Designing a small protein binder for phosphatase NudJ

The target is phosphatase NudJ from Cellvibrionales, possibly a single domain of it.

Target sequence: MVNQIHLTVAVVVEHKRRFLMVREIRNGIELYNQPAGHVESGETPMEAAIREALEETTWHVVPTAIISFTTFRAPANDITYYRLAFAADADRSDPLRVIDPDIEEAMWLTYEEILQKRQQLRSPMVLEAIEDYRRGIFYSLDLLKTHR

Starting binder sequence: SMEELQEELKELLEEITEFLEELLERGEIDEDEFYAKYYAFKPGAFYEVEDEEDLEELIERIRERFEEFIEEYR

Computed backbone of the complex, before any changes:
Amino acid sequence: MVNQIHLTVAVVVEHKRRFLMVREIRNGIELYNQPAGHVESGETPMEAAIREALEETTWHVVPTAIISFTTFRAPANDITYYRLAFAADADRSDPLRVIDPDIEEAMWLTYEEILQKRQQLRSPMVLEAIEDYRRGIFYSLDLLKTHR
Amino acid sequence: SMEELQEELKELLEEITEFLEELLERGEIDEDEFYAKYYAFKPGAFYEVEDEEDLEELIERIRERFEEFIEEYR
């Protein structure tokens, strides 16, 4: 039996009451998410979060806190997703960088605009991370230890 | 074709949404339950399909779970 466990990361980046989001199309379905993706071999979760934000949105971000570590079991394909969500600040954009071709668009959306898209969010974890961020419950990055 | 299967998936998800909206309107579920069930069927994690065969299997699994869910409300 194939054990399908996926370790992923995401960044919640707020600037002037807008959140950095990405739009993608999967199997003909339009979806919205934070910048997010799998942790790759040899990188830390924080490095993965920074890399995914840059690749998907052209923004260099600086993680400031952990928001949550969430488990989501995909009902149709027996995949379990573990999602480590970071709060991060937008440092600078790299406007000449080509966004990952799997991403249709990166955008800054208000909380209200995200709520209007609730049925198009990729998973329940997308809104949950925004809600947790807005509650102001953060955990220290020191929770994440690295041995190289 | 892949396009035909993608349309079939879209139609199935619309059917599921309509059923959940009916349950919500009748007060049989609340808004939290609506989105919990909605995401149980929506493809937040389903998008690792490689070909038509994978997508066909995904659609079948979703349809089976939906049929089981309907039985809970009969």

All structures and binding changes here are computed predictions, not measurements.

The first step mutates binder leucine 9 to tyrosine and glutamate 48 to tryptophan. Leu9 grazes the target's Asn27, while Glu48 has no lasting contact. What is the expected outcome? Probably diminished binding. The mutant cannot be placed on the target with confidence, so the cause is unclear. The starting design remains the reference for comparison.

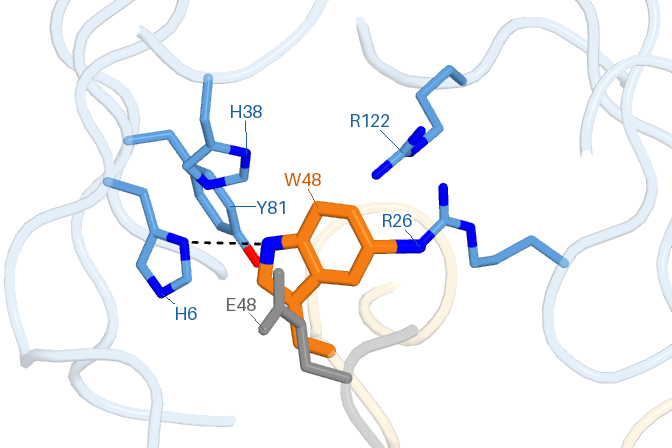
Glutamate 48 to tryptophan with target His6, Arg26, His38, Tyr81 and Arg122, showing the old side chain in gray, the new in orange and target residues in blue. Dashes in these pictures mark polar contacts in a single prediction; the text follows the consensus of the predictions, so the two can differ.

Binder Gln6 rests against target Asn27. Does mutating glutamine 6 to glutamate impair binding? No, predicted binding is left about intact. The similarly shaped Glu6 touches target Asn27 and Gly28, and its charge seems to matter little. The reference stands.

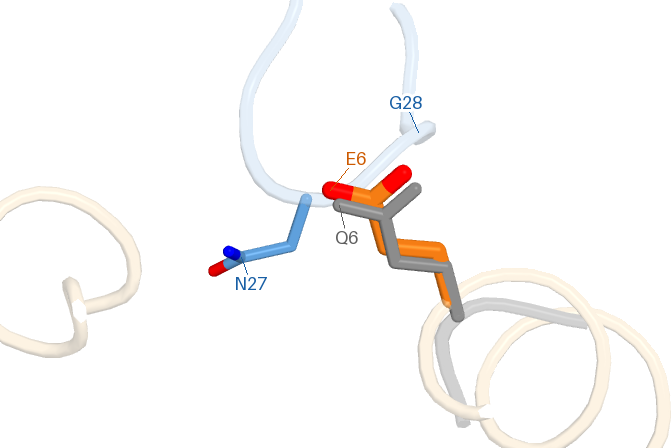
Glutamine 6 to glutamate, with target Asn27 and Gly28.

Binder Pro43 has no consistent partner, and Tyr47 only brushes target Asn27. With proline 43 to phenylalanine and tyrosine 47 to glutamine, would the complex be more or less stable? More stable, the model predicts. The binder repositions, and Phe43 settles against target Phe72, Ala74, Tyr81 and Ser123. Gln47 hydrogen-bonds to target Asn77 and, through its backbone, to Asn27. Covering an aromatic patch and adding polar bonds could both help. This design becomes the reference.

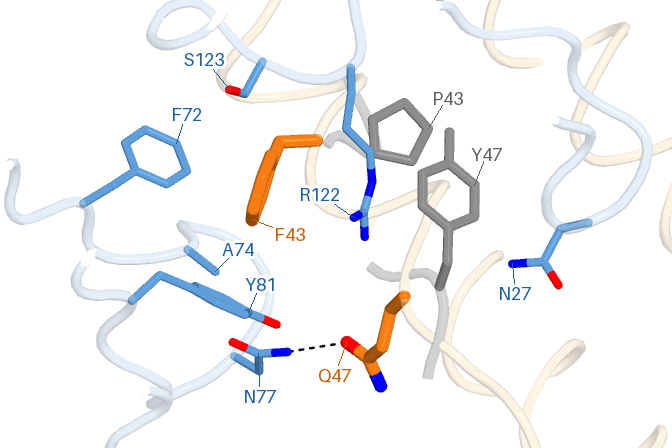
Proline 43 to phenylalanine and tyrosine 47 to glutamine, with target Asn27, Phe72, Ala74, Asn77 and Tyr81.

On the binder's second helix, Tyr35 lies against target Arg118 and Gln119. Tyr39 hydrogen-bonds to the backbone of target Arg118 and Leu121 and touches Ser123 and Pro124. Do tyrosine 35 to glutamate and tyrosine 39 to valine cost us anything? Yes, predicted binding falls. Glu35 hardly reaches its partners, and Val39 touches target Phe72 and Pro124 but loses the hydrogen bonds. Either loss could be responsible, and neither mutation is kept.

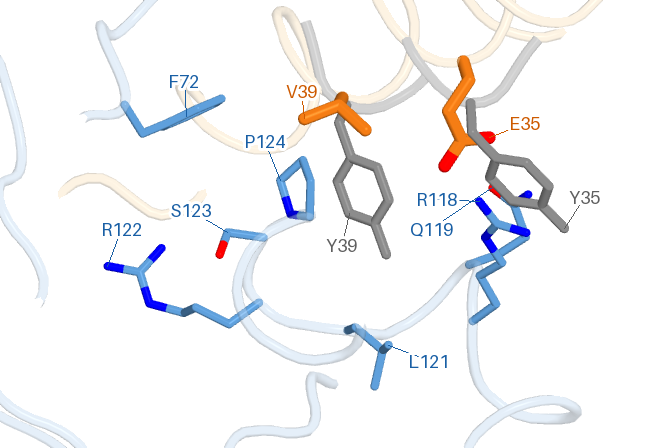
Tyrosine 35 to glutamate and tyrosine 39 to valine, with target Phe72, Arg118, Gln119 and Pro124.

What should we expect from tyrosine 35 to arginine alone, replacing the ring that covers target Arg118 and Gln119? Probably weaker binding. Arg35 puts a positive charge beside target Arg118, so repulsion likely compounds the loss of the ring. Tyr35 stays.

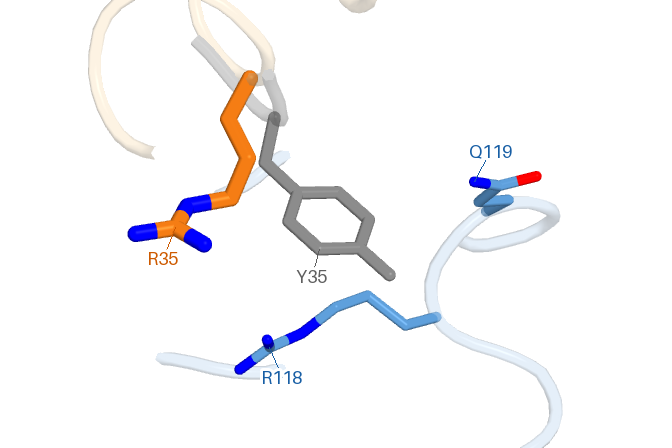
Tyrosine 35 to arginine, with target Arg118 and Gln119.

Leu9 and Leu13, on the binder's first helix, both lean on target Ile29. Do leucine 9 to threonine and leucine 13 to methionine impair binding? Yes, according to the model. Both replacements still touch Ile29, so the contacts explain little, though the leucines may fit this hydrophobic side chain more snugly. Both are retained.

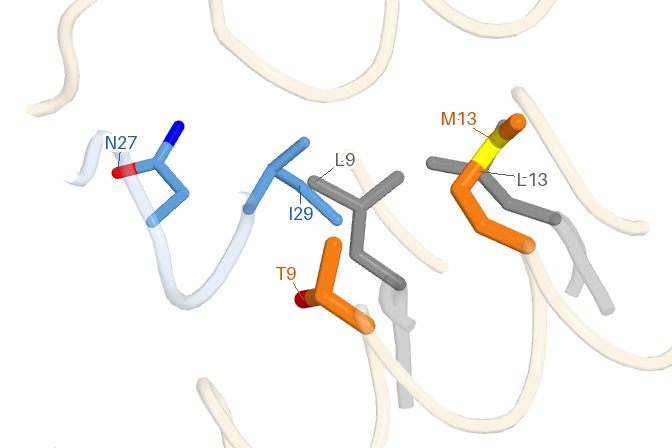
Leucine 9 to threonine and leucine 13 to methionine, with target Asn27 and Ile29.

Binder Tyr38 rests on target Gln119 and hydrogen-bonds to its backbone, while Tyr39 bonds to the backbone of target Arg118 and Leu121. Would tyrosine 38 to proline and tyrosine 39 to leucine make the complex more or less stable? It is predicted to be about equally stable. The binder moves, with Pro38 meeting target Gln119, Leu121, Ser123 and Pro124 and the Leu39 backbone bonding to Gln119. These gains may offset binder Phe43 leaving target Phe72 and Ala74. The reference is unchanged.

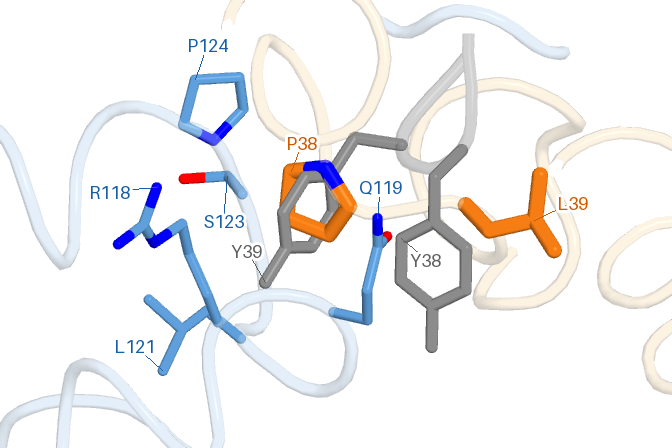
Tyrosine 38 to proline and tyrosine 39 to leucine, with target Gln119, Leu121, Ser123 and Pro124 and the old binder overlaid on the new pose.

Binder Tyr35 still sits against target Arg118 and Gln119. Does tyrosine 35 to tryptophan cost us anything? No, it gains predicted binding. Trp35 keeps both partners, and its broader ring plausibly covers more of their long side chains. It joins the reference.

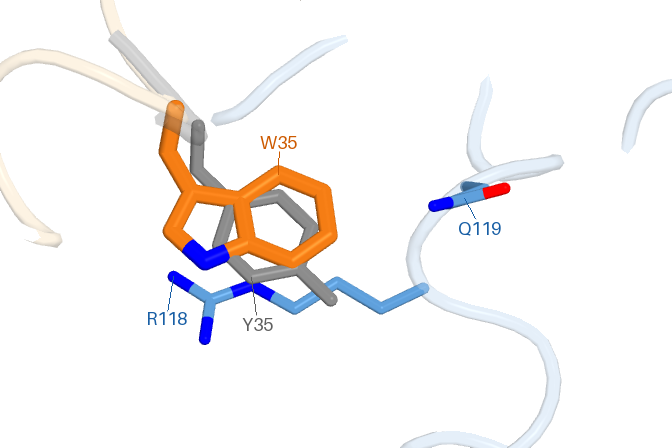
Tyrosine 35 to tryptophan, with target Arg118 and Gln119.

The next step mutates tyrosine 38 to tryptophan, where the binder both touches and hydrogen-bonds to target Gln119. What is the likely result? Probably diminished binding. Trp38 still touches Gln119, but in this setting it loses the bond to that residue's backbone, which may explain the drop. The reference keeps Tyr38.

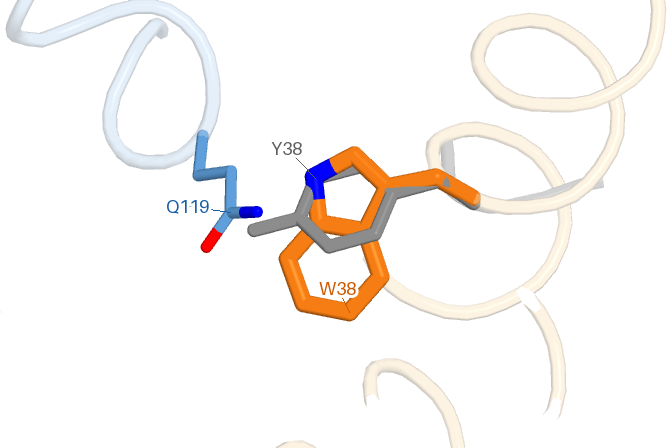
Tyrosine 38 to tryptophan, with target Gln119.

Binder Phe46 nestles among target Arg26, Ile29, Leu31 and Arg122, and its backbone bonds to Arg26. Does phenylalanine 46 to isoleucine impair binding? No, predicted binding improves greatly. Ile46 touches the same four residues without that hydrogen bond, and binder Lys42 gains one to the backbone of target Leu121. The contacts hardly account for so large a gain, but a compact, branched side chain may fit better than a ring. Ile46 is carried forward.

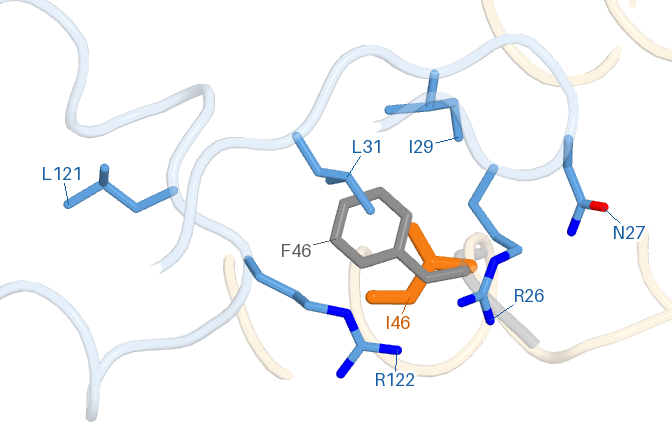
Phenylalanine 46 to isoleucine, with target Arg26, Ile29, Leu31 and Arg122.

Binder Glu21 skims target Gln119, and Leu55, on the third helix, touches target Asn27. With glutamate 21 to aspartate and leucine 55 to valine, would the complex be more or less stable? Less stable, by prediction. Both replacements are shorter and apparently fall out of reach of the target. Neither is kept.

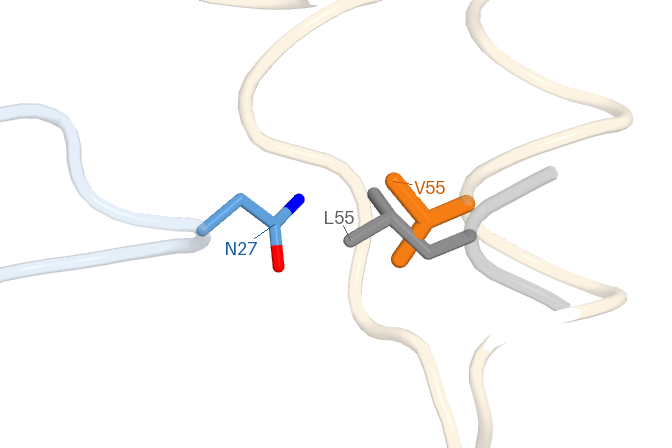
Leucine 55 to valine, with target Asn27.

Binder Tyr38 hydrogen-bonds to the backbone of target Gln119, and Lys42 to that of Gln119 and Leu121. Does pairing tyrosine 38 to tryptophan with lysine 42 to leucine cost us anything? No, binding is predicted to improve. Leu42 trades the lysine's bonds for hydrophobic contact with target Leu31. This time Trp38 keeps the bond to Gln119, and binder Thr17 adds another. Since Trp38 alone did worse earlier, its value seems to depend on its neighbors, though Leu42 is never tested alone. Both enter the reference.

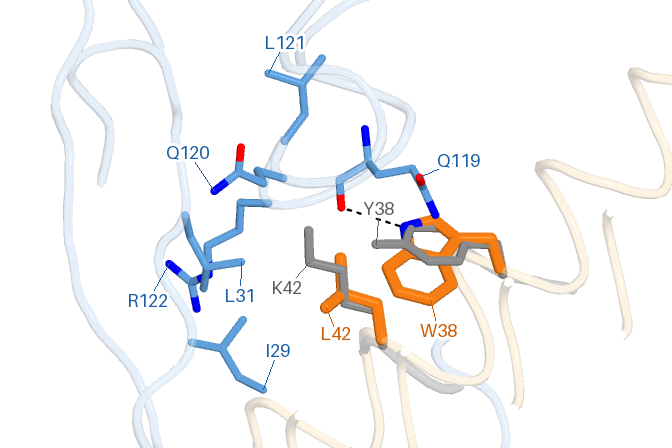
Tyrosine 38 to tryptophan and lysine 42 to leucine, with target Leu31, Gln119 and Leu121.

Binder Lys10 touches target Gly28 and bonds to its backbone, while Leu42 meets target Leu31. What do we expect from lysine 10 to serine and leucine 42 to proline? Probably much weaker binding. Ser10 loses contact, and Pro42 lands by target Ala76 as the binder shifts. Binder Leu13 and Phe43 also leave target Ile29 and Phe72, respectively. Proline may distort the second helix, though the serine could share the blame. The reference holds.

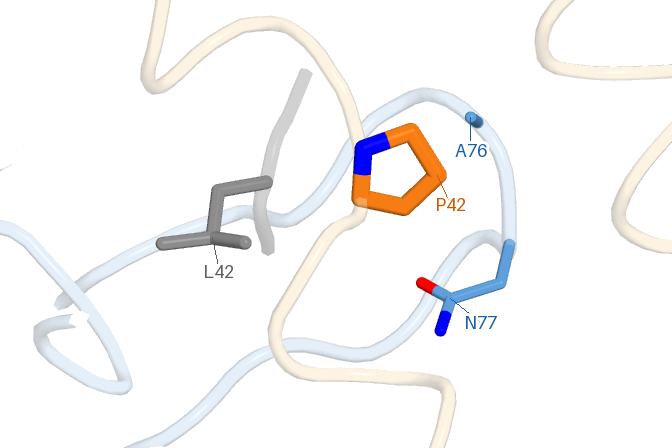
Leucine 42 to proline, with target Ala76 and Asn77 and the old binder overlaid on the new pose.

Binder Leu9 and Leu42 lie against target Ile29 and Leu31, respectively. Do leucine 9 to proline and leucine 42 to glutamine impair binding? Yes, the predicted loss is large. Pro9 only grazes target Asn27 and Ile29, whereas Gln42 still touches Leu31 and adds bonds to the backbone of target Leu121 and Arg122. A proline disrupting the first helix is a plausible cause, but the two effects cannot be separated. Both leucines stay.

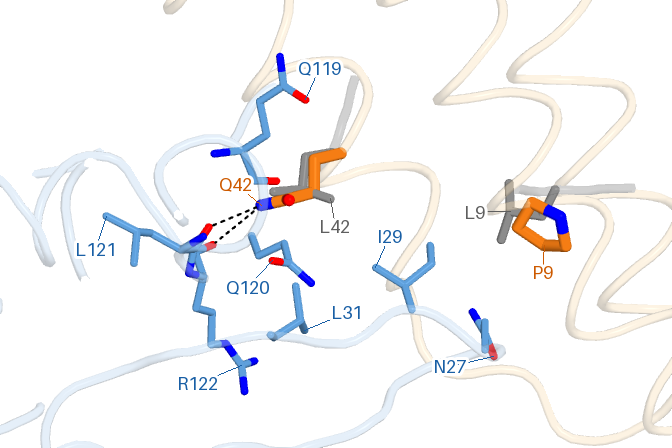
Leucine 9 to proline and leucine 42 to glutamine, with target Ile29, Leu31, Leu121 and Arg122.

Binder Ala40 touches target Pro75. Would alanine 40 to glycine leave the complex more or less stable? About equally stable, the model suggests. Gly40 scarcely reaches Pro75, so the lost methyl group seems to contribute little. Ala40 remains.

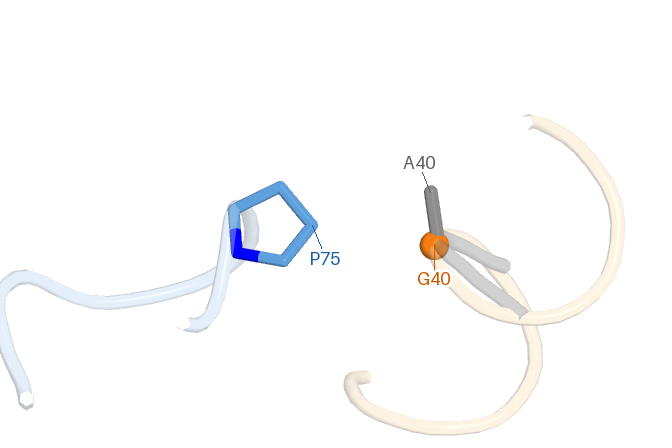
Alanine 40 to glycine, with target Pro75.

Binder Gln6 now contacts both Asn27 and Gly28 of the target. Does glutamine 6 to glutamate cost us anything in this setting? No, predicted binding holds. Glu6 keeps both contacts, again suggesting that this spot tolerates a negative charge. The reference keeps Gln6.

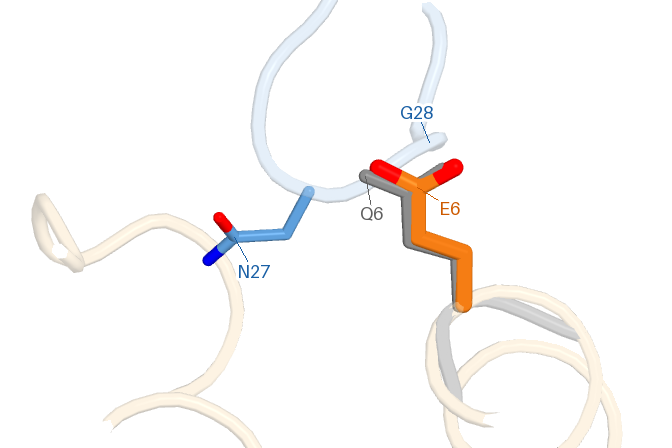
Glutamine 6 to glutamate, with target Asn27 and Gly28.

Binder Lys10 reaches the backbone of target Gly28. What is the expected outcome of lysine 10 to arginine? Probably unchanged binding. Arg10 preserves the hydrogen bond, so either long, positive side chain seems to serve. Lys10 stays.

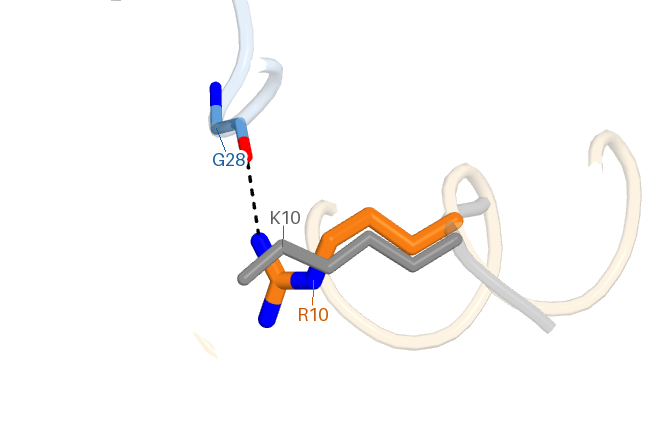
Lysine 10 to arginine, with target Gly28.

Binder Trp35 covers target Arg118 and Gln119, and the Ala45 backbone bonds to target Asn27. Do tryptophan 35 to histidine and alanine 45 to glutamine impair binding? Yes, predicted binding drops sharply. His35 touches only Arg118, while Gln45 keeps the backbone bond and adds contact with target Ile29. Binder Thr17 and Ile46 lose target Gln119 and Arg26, respectively. The smaller ring fits the earlier pattern at position 35, but Gln45 may also contribute. Neither is kept.

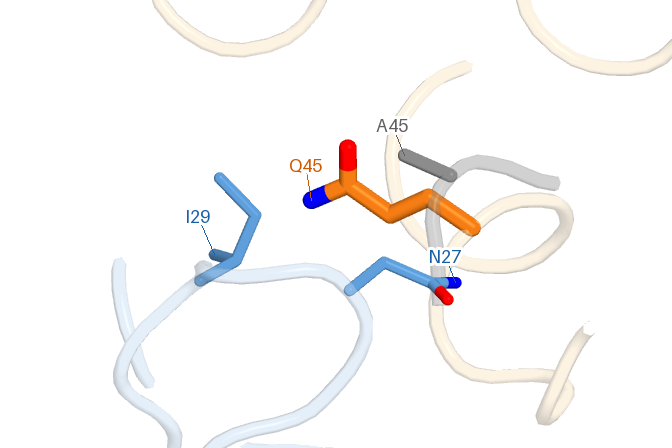
Alanine 45 to glutamine, with target Asn27 and Ile29.

The best design is therefore the reference carrying Trp35, Trp38, Leu42, Phe43, Ile46 and Gln47. It is predicted to bind far better than the starting design, and its modelled interface is confident.

Final binder sequence: SMEELQEELKELLEEITEFLEELLERGEIDEDEFWAKWYAFLFGAIQEVEDEEDLEELIERIRERFEEFIEEYR

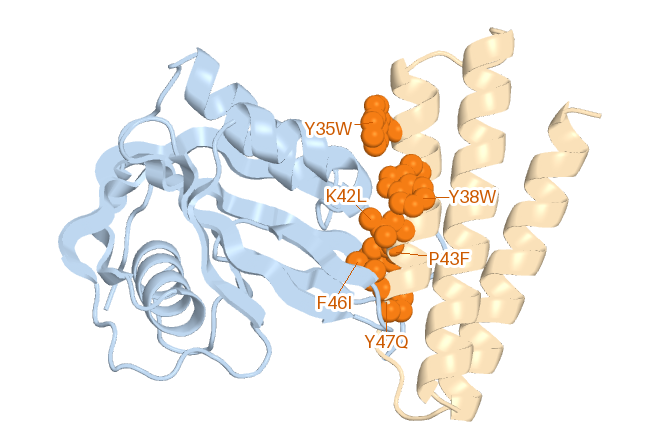
The final complex, with the target in pale blue, the binder in pale orange and side chains that differ from the start as orange spheres.

The predictions favor a binder whose second helix carries most of the interface. They favor a large aromatic at binder position 35 over target Arg118 and Gln119, and a branched hydrophobic residue at 46 among target Arg26, Leu31 and Arg122. Single mutations support both choices. Evidence from paired mutations favors phenylalanine at 43 against target Phe72 and Tyr81, glutamine at 47 near target Asn27, and leucine at 42 against target Leu31. Ring side chains at 38 and 39 that hydrogen-bond to the backbone of target Gln119 and Arg118 complete this face, although a repositioned binder does about as well without them.

On the first helix, the predictions favor leucines at 9 and 13 against target Ile29, and lysine or arginine at 10 to reach target Gly28. Positions 6 and 40 tolerate the small changes tried. The predictions argue against a positive charge at 35 and, less directly, against smaller residues there, prolines at 9 or 42, and shortening side chains that only just reach the target.